Student: A phenylalanine sits in a loop beside the helices of this site on the GspF domain-containing type II secretion protein from Actinomycetes. How does our minibinder meet it?

The target sequence: MATATFEYKVRDKSGQLKTGKLEAETQAQVAMKLKGMGYAPLSITQANAGMSKEITLPGFGKKKVKLKDLAVFSRQFATMINSGLSLLRALSILCDQTENKELARVLAEVRNDIETGSSLSVSMAKHVEVFPPLMVNMCKAGEVGGFLDSVLLQVAS

The starting binder: SSSSSSRRRRLLARLLFILGFDLFAAAAENGDEEALEALERAVARAVRLLEDGRFDEAREAIRELMERFGDDGGDELRELREEVEEAAR

Co-folded model of the target and the binder:
């Protein structure tokens, strides 16, 4: 029914302790949100109303692209490339279909970099706040074998 | 000397690329950081094997990825597995 403010403590990937507040209906909802953001929840307590300002955690307030956004992108990207779409065409479609505005902007920058001759992996690596090293390495796999070049050639024939 | 090797490299690279993005999506949907870290190491290893032209080992690394991280044994994984086995022939 009504939402409440919960105070939490989490551990980020570097092991640093972070605290903050979230509005949710239940403690379980807070825990699920924190886990979905990649944090390890340490404690969650219900706070009284009237706290003055929320302190934005490093990475929490700056992480505009969530892991779930990347999951959707990753699945769609794989499907499009497997279907034989060119790299540039797949990125153009994903720019239009991606609901997360920061991810869409970054994908457009990646597409532009490729149009000017940069490799996919190098272009993605410029956006460290969005693309994890794993994703950059997956792109490198396609480049190592010449697969991405061959996909472009297949579309042209 | 280069035509057959290029073809195997291209095929295995395609499989690794598609498989990697599918497995990333599954692990990311679950928020499974441990799986993502393990996947990162496994993909990096497979990429190095492809770079070195060690195609039999790269194929086995890709097969291990499918077995270890492939939660859904659906038609997509079966089709990819068949393609890996055909690349060996």
């Amino acid at each position: 029914m009504a939402t409440a403010t919960f105070e939490y403590k989490v551990r980020d990937k570097s092991g640093q302790l972070k605290t903050g507040k979230l509005e949710a209906e239940t403690q379980a909802q807070v825990a699920m949100k924190l886990k979905g953001m990649g944090y390890a929840p340490l404690s969650i307590t219900q706070a009284n109303a009237g706290m003055s300002k929320e302190i934005t955690l490093p990475g929490f307030g700056k992480k505009k692209v969530k892991l779930k956004d990347l999951a959707v992108f990753s699945r769609q990207f794989a499907t499009m490339i497997n279907s034989g779409l060119s790299l540039l065409r797949a990125l153009s479609i994903l720019c239009d279909q991606t609901e997360n505005k920061e991810l869409a902007r970054v994908l457009a920058e990646v597409r532009n970099d490729i149009e000017t001759g940069s490799s996919l992996s190098v272009s993605m690596a410029k956006h460290v706040e969005v693309f994890p090293p794993l994703m950059v390495n997956m792109c490198k796999a396609g480049e190592v074998g010449g697969f991405l070049d061959s996909v472009l050639l297949q579309v042209a024939s | 000397s280069s035509s057959s090797s290029s073809r195997r490299r291209r095929l295995l690279a395609r499989l690794l690329f598609i498989l990697g993005f599918d497995l990333f999506a599954a692990a990311a949907e679950n928020g499974d950081e441990e799986a993502l870290e393990a996947l990162e190491r496994a993909v990096a290893r497979a990429v190095r094997l492809l770079e070195d032209g060690r195609f039999d080992e790269a194929r086995e690394a890709i097969r291990e990825l499918m077995e270890r991280f492939g939660d859904d044994g659906g038609d997509e994984l079966r089709e990819l597995r068949e393609e890996v086995e055909e690349a060996a022939r």

Tutor: That is the target's F147, touched by binder helix 1, while helix 2 lies along the target's L134 to V144. The structures, like every verdict on stronger, weaker or unchanged binding, are computed rather than measured. Each variant edits the template, the best binder so far, and replaces it only by doing better.

Student: Does E29→V reduce the binder's affinity for the target?

Tutor: No, predicted affinity seems steady. Valine gives up the salt bridge to target R75 and only grazes target A71. Binder D22 now pairs with R75, which may compensate.

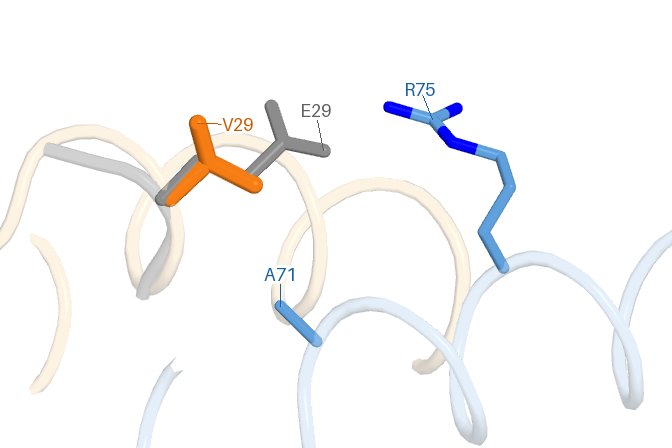
E29→V by target A71 and R75, with the old side chain gray, the new one orange and target residues blue. Only one of the repeated predictions is pictured each time, with dashes for its possible hydrogen bonds; some don't hold up in repeat predictions, and the text doesn't count them.

Student: Does the R9→Q + A13→F variant hold onto the target as well as before?

Tutor: Yes, just as well in the model. Glutamine leaves target G145, while phenylalanine covers target A141, V144 and G145, a patch alanine hardly reached. Binder L16 and V47 lose A141, so gains and losses may cancel.

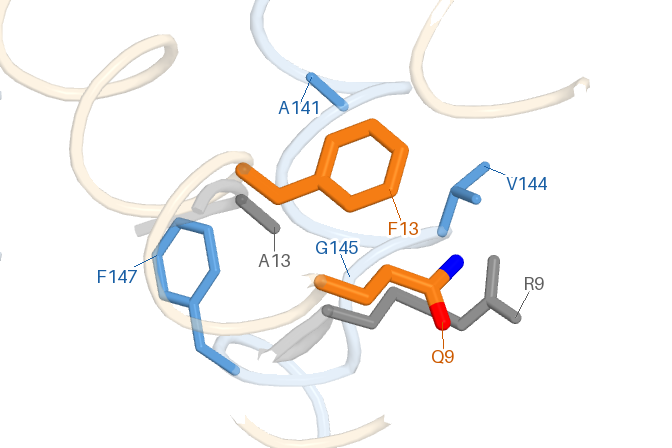
R9→Q + A13→F by target A141, V144, G145 and F147.

Student: Is R14→I + A28→I expected to keep, gain or lose binding?

Tutor: Likely to keep it. Position 14 loses its hydrogen bond to target N82 but stays against target F147. Isoleucine at 28 meets target L67 and A71, as alanine already did.

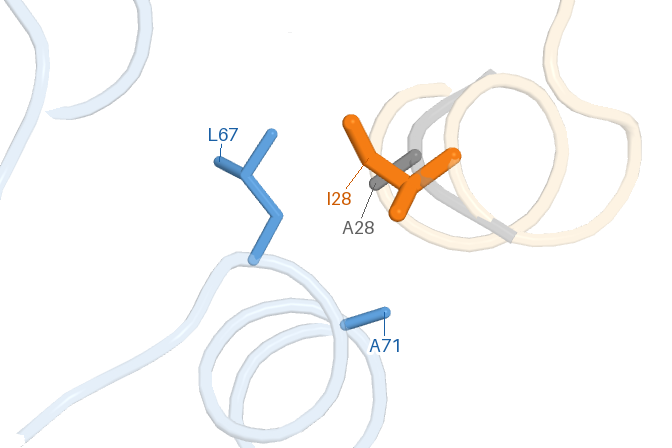
A28→I by target L67 and A71.

Student: Does E29→F + E51→W lower affinity?

Tutor: No, it is predicted to hold steady. Phenylalanine trades the salt bridge to target R75 for nonpolar contact with target A71 and V72. Tryptophan, on helix 2, rests on target V144 as glutamate did.

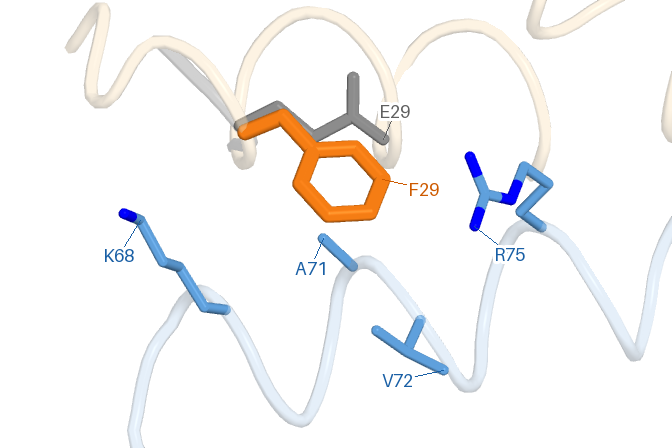
E29→F by target K68, A71, V72 and R75.

Student: Does L16→R hold on as well as the template?

Tutor: No, it is predicted to hold far less well. Leucine lay against target A141; with arginine, no reliable bound arrangement emerges. A charge probably suits this nonpolar spot poorly, or disturbs the binder's own packing.

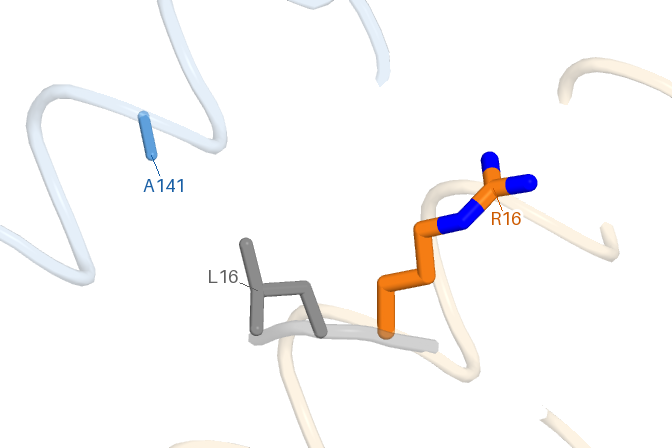
L16→R by target A141.

Student: What is expected of F21→W + V43→L?

Tutor: It is likely to lose binding. Phenylalanine sat among target S74, F77, A78, M135, M138 and C139; tryptophan also reaches target F73 and M124. Leucine keeps valine's partners, target L134, N137 and M138. Both larger residues meet M138, so crowding is plausible, but neither can be blamed individually.

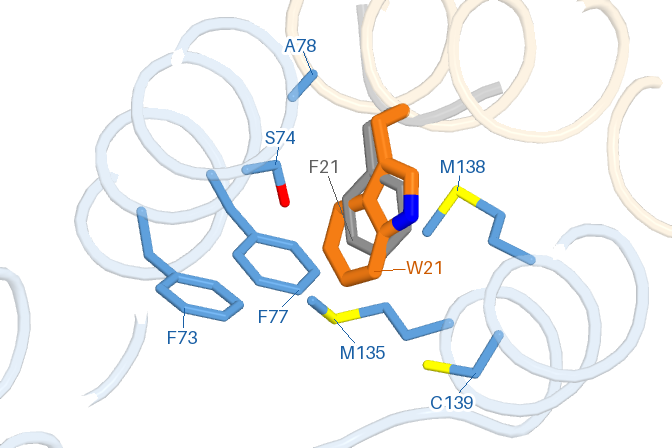
F21→W among target F73, S74, F77, A78, M135, M138 and C139.

Student: Does R9→Y + A28→L weaken binding?

Tutor: No, computed affinity stays level. Tyrosine only brushes target G145, which arginine lay against. Leucine keeps target A71 and swaps target L67 for L70, apparently one nonpolar contact for another.

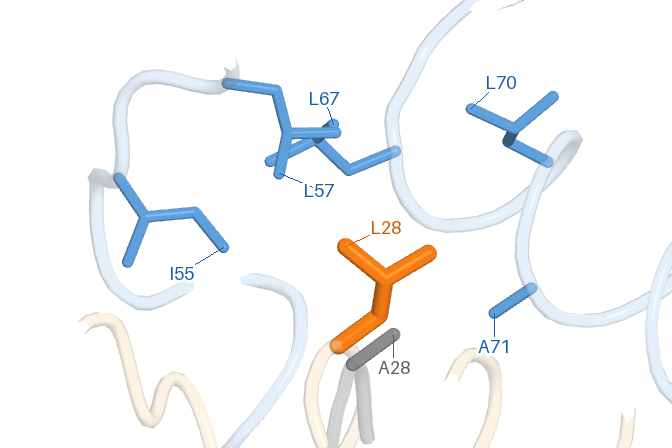
A28→L by target L67, L70 and A71, with the old binder overlaid on the new pose.

Student: Does E51→D still hold on as well?

Tutor: Yes, equally well by prediction. The shorter acid keeps the charge and still touches target V144.

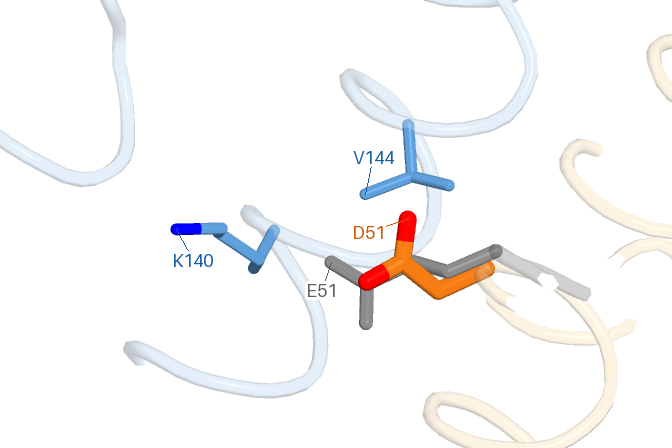
E51→D by target K140 and V144.

Student: Should A44→L keep, gain or lose binding?

Tutor: It is predicted to keep it. Like alanine, leucine merely skims target N137, so this helix 2 position seems peripheral.

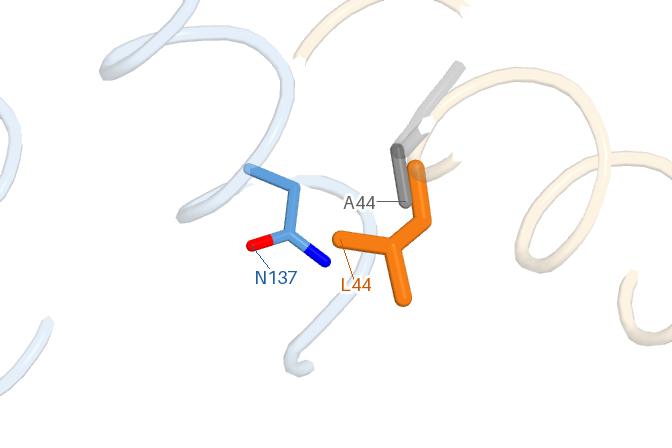
A44→L by target N137.

Student: Does S5→R + R78→E cost affinity?

Tutor: No, modelled affinity is about the same. These binder positions, on helices 1 and 4, make no lasting target contact before or after.

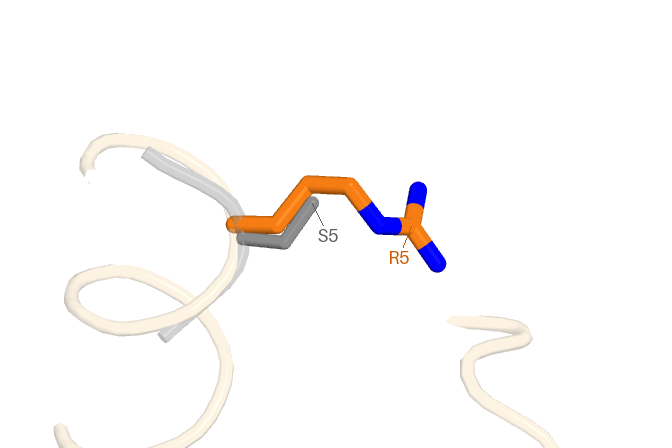
S5→R, with the old binder overlaid on the new pose and no target residue near enough to draw.

Student: Does R14→S + A44→T hold on as well?

Tutor: Yes, the prediction is level. Serine still touches target F147 but drops the hydrogen bond to target N82. Threonine forms one with target N137, which alanine could not. These may offset each other, or neither may matter much.

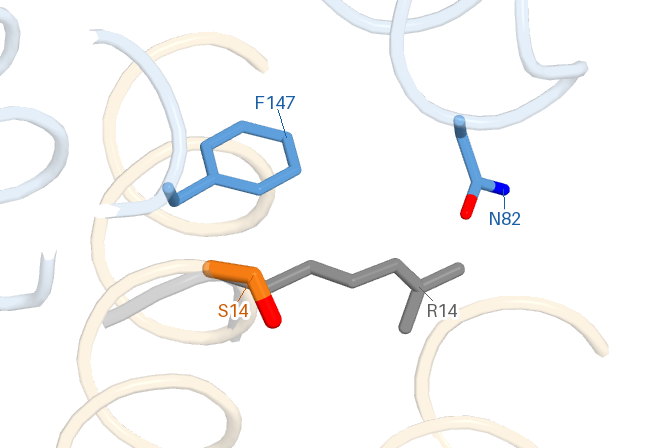
R14→S by target N82 and F147.

Student: Which way is F17→L expected to go?

Tutor: It is likely to keep binding. Leucine retains target F147 and L148 but loses the ring's contacts with target F77, I81, M138 and C139. Binder D22 pairs with target R75, yet the contacts don't really explain why that loss is tolerated.

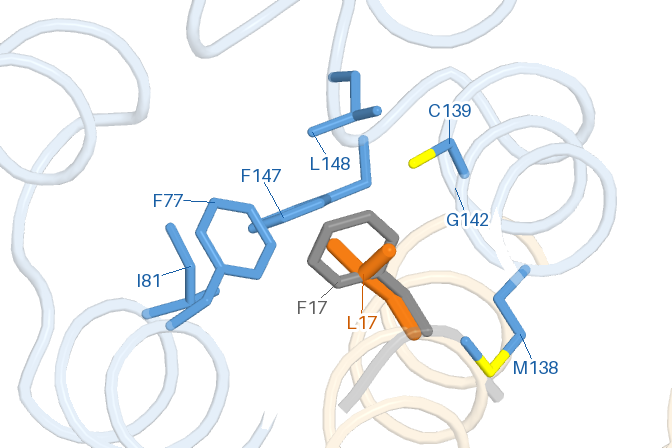
F17→L among target F77, I81, M138, C139, F147 and L148.

Student: Does R14→L + E40→I reduce affinity?

Tutor: Yes, predicted affinity falls sharply, and the binder finds no dependable placement. Arginine had met target N82 and F147, and glutamate target L134. Position 14 has tolerated isoleucine and serine, which casts suspicion on E40→I, but no variant isolates it.

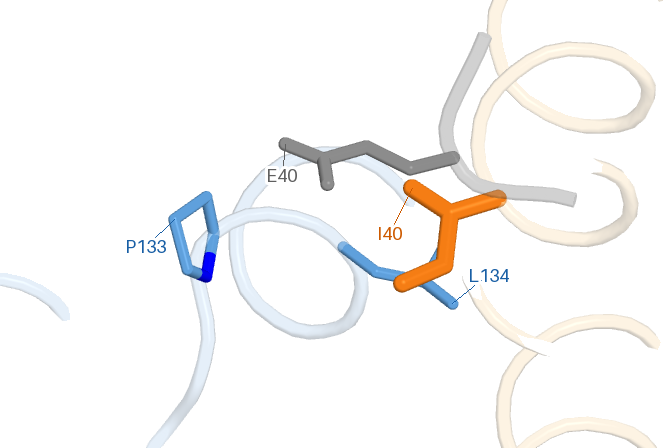
E40→I by target P133 and L134, with the variant overlaid on the earlier pose.

Student: Does R14→K hold on as well as before?

Tutor: Yes, and even better in the model, so it becomes the template. Lysine stays against target F147 without the hydrogen bond to target N82. Binder E51 gains a salt bridge to target K140, and binder E29 touches target A71, while binder F24 and A28 lose target S74 and A71 respectively. The benefit may come from this resettling.

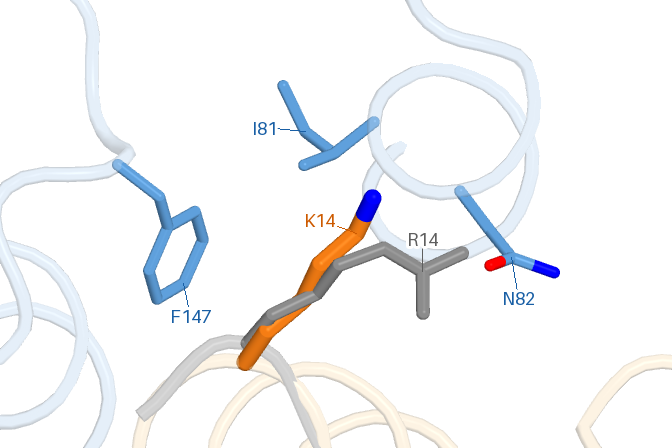
R14→K by target I81, N82 and F147.

Student: On that template, is D22→E + L50→Y expected to keep, gain or lose binding?

Tutor: Likely to lose it. Aspartate hardly reached target R75 and A78; glutamate bridges to the first and lies against the second. Tyrosine covers target V144 and G145, where leucine only grazed V144, and binder R9 loses V144. These mostly added contacts don't explain the decline.

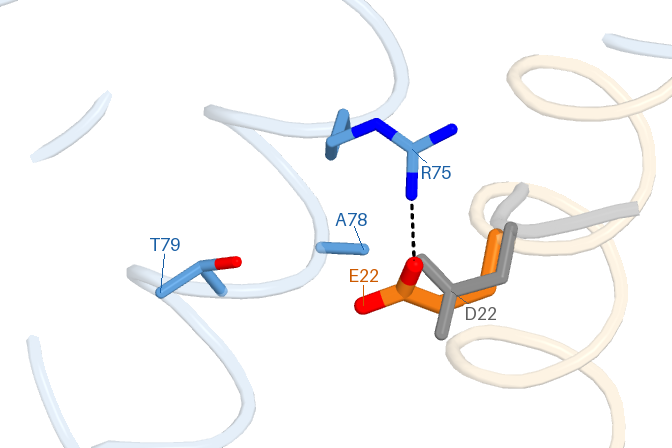
D22→E by target R75, A78 and T79.

Student: Does A13→I lower affinity?

Tutor: Yes, predicted affinity drops greatly. Position 13 shifts from target F147 to G145, while binder R9, L16 and F24 lose target V144, A141 and M138 respectively. Phenylalanine was tolerated here alongside R9→Q, so size alone is an unlikely cause. Isoleucine's branching near the backbone may fit badly against the target's loop.

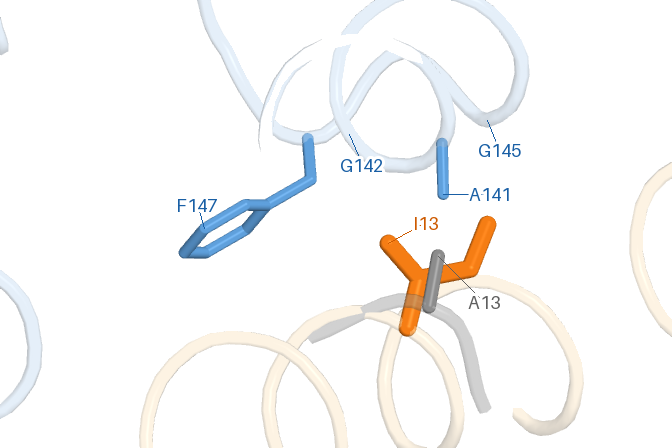
A13→I by target A141, G142, G145 and F147.

Student: Does I18→V + F21→M hold on as well?

Tutor: Yes, it is predicted to hold better, and becomes the template. Valine keeps isoleucine's contact with target N82. Methionine retains target S74 and M138, gains A78, and leaves F77, M135 and C139. Binder K14 now reaches target N82, F17 reaches target A78, and D22 bridges to target R75. Slimmer side chains may let helix 1 seat better, though the credit cannot be divided.

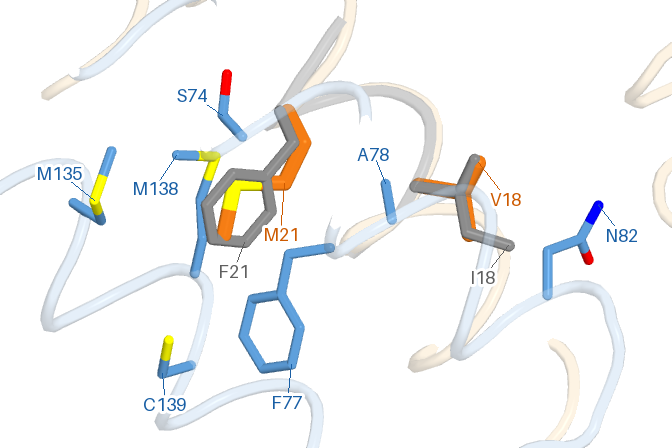
I18→V + F21→M by target S74, F77, A78, N82 and M138, with the old binder overlaid on the new pose.

Student: Which design is best overall?

Tutor: The one carrying R14→K + I18→V + F21→M, predicted to bind far better than the start, with a confidently modelled interface.

Its sequence: SSSSSSRRRRLLAKLLFVLGMDLFAAAAENGDEEALEALERAVARAVRLLEDGRFDEAREAIRELMERFGDDGGDELRELREEVEEAAR

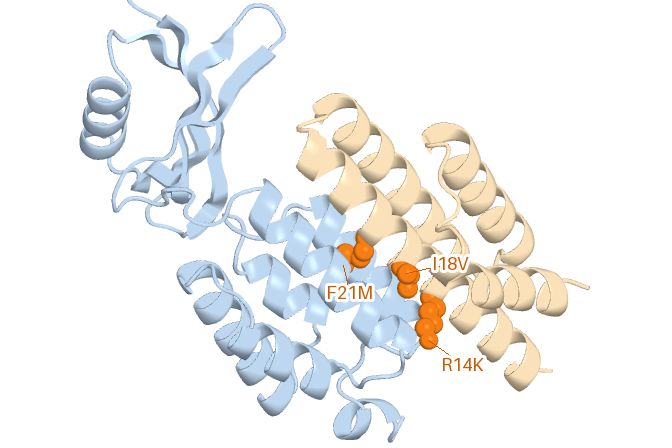
The final complex, target pale blue and binder pale orange, with changed side chains as orange spheres.

Student: So what does this target want?

Tutor: The predictions favor a nonpolar face on binder helix 1: leucine at 16 against target A141, phenylalanine or leucine at 17 by target F147 and L148, and F24 across target L70, L134 and M138. They favor lysine at 14, and valine at 18 together with methionine at 21. On helix 2, binder L39, E40 and V43 cover target L134, and V47 meets target A141.

At the rim, binder D22 and E29 pair with target R75, and E51 with target K140, though the acids at 29 and 51 appear replaceable. Extra bulk at 28 or 44 brings no evident gain. The predictions argue most strongly against arginine at 16, isoleucine at 13 and R14→L + E40→I, and also against the enlarging pairs F21→W + V43→L and D22→E + L50→Y. Here, fit appears to matter more than added contact.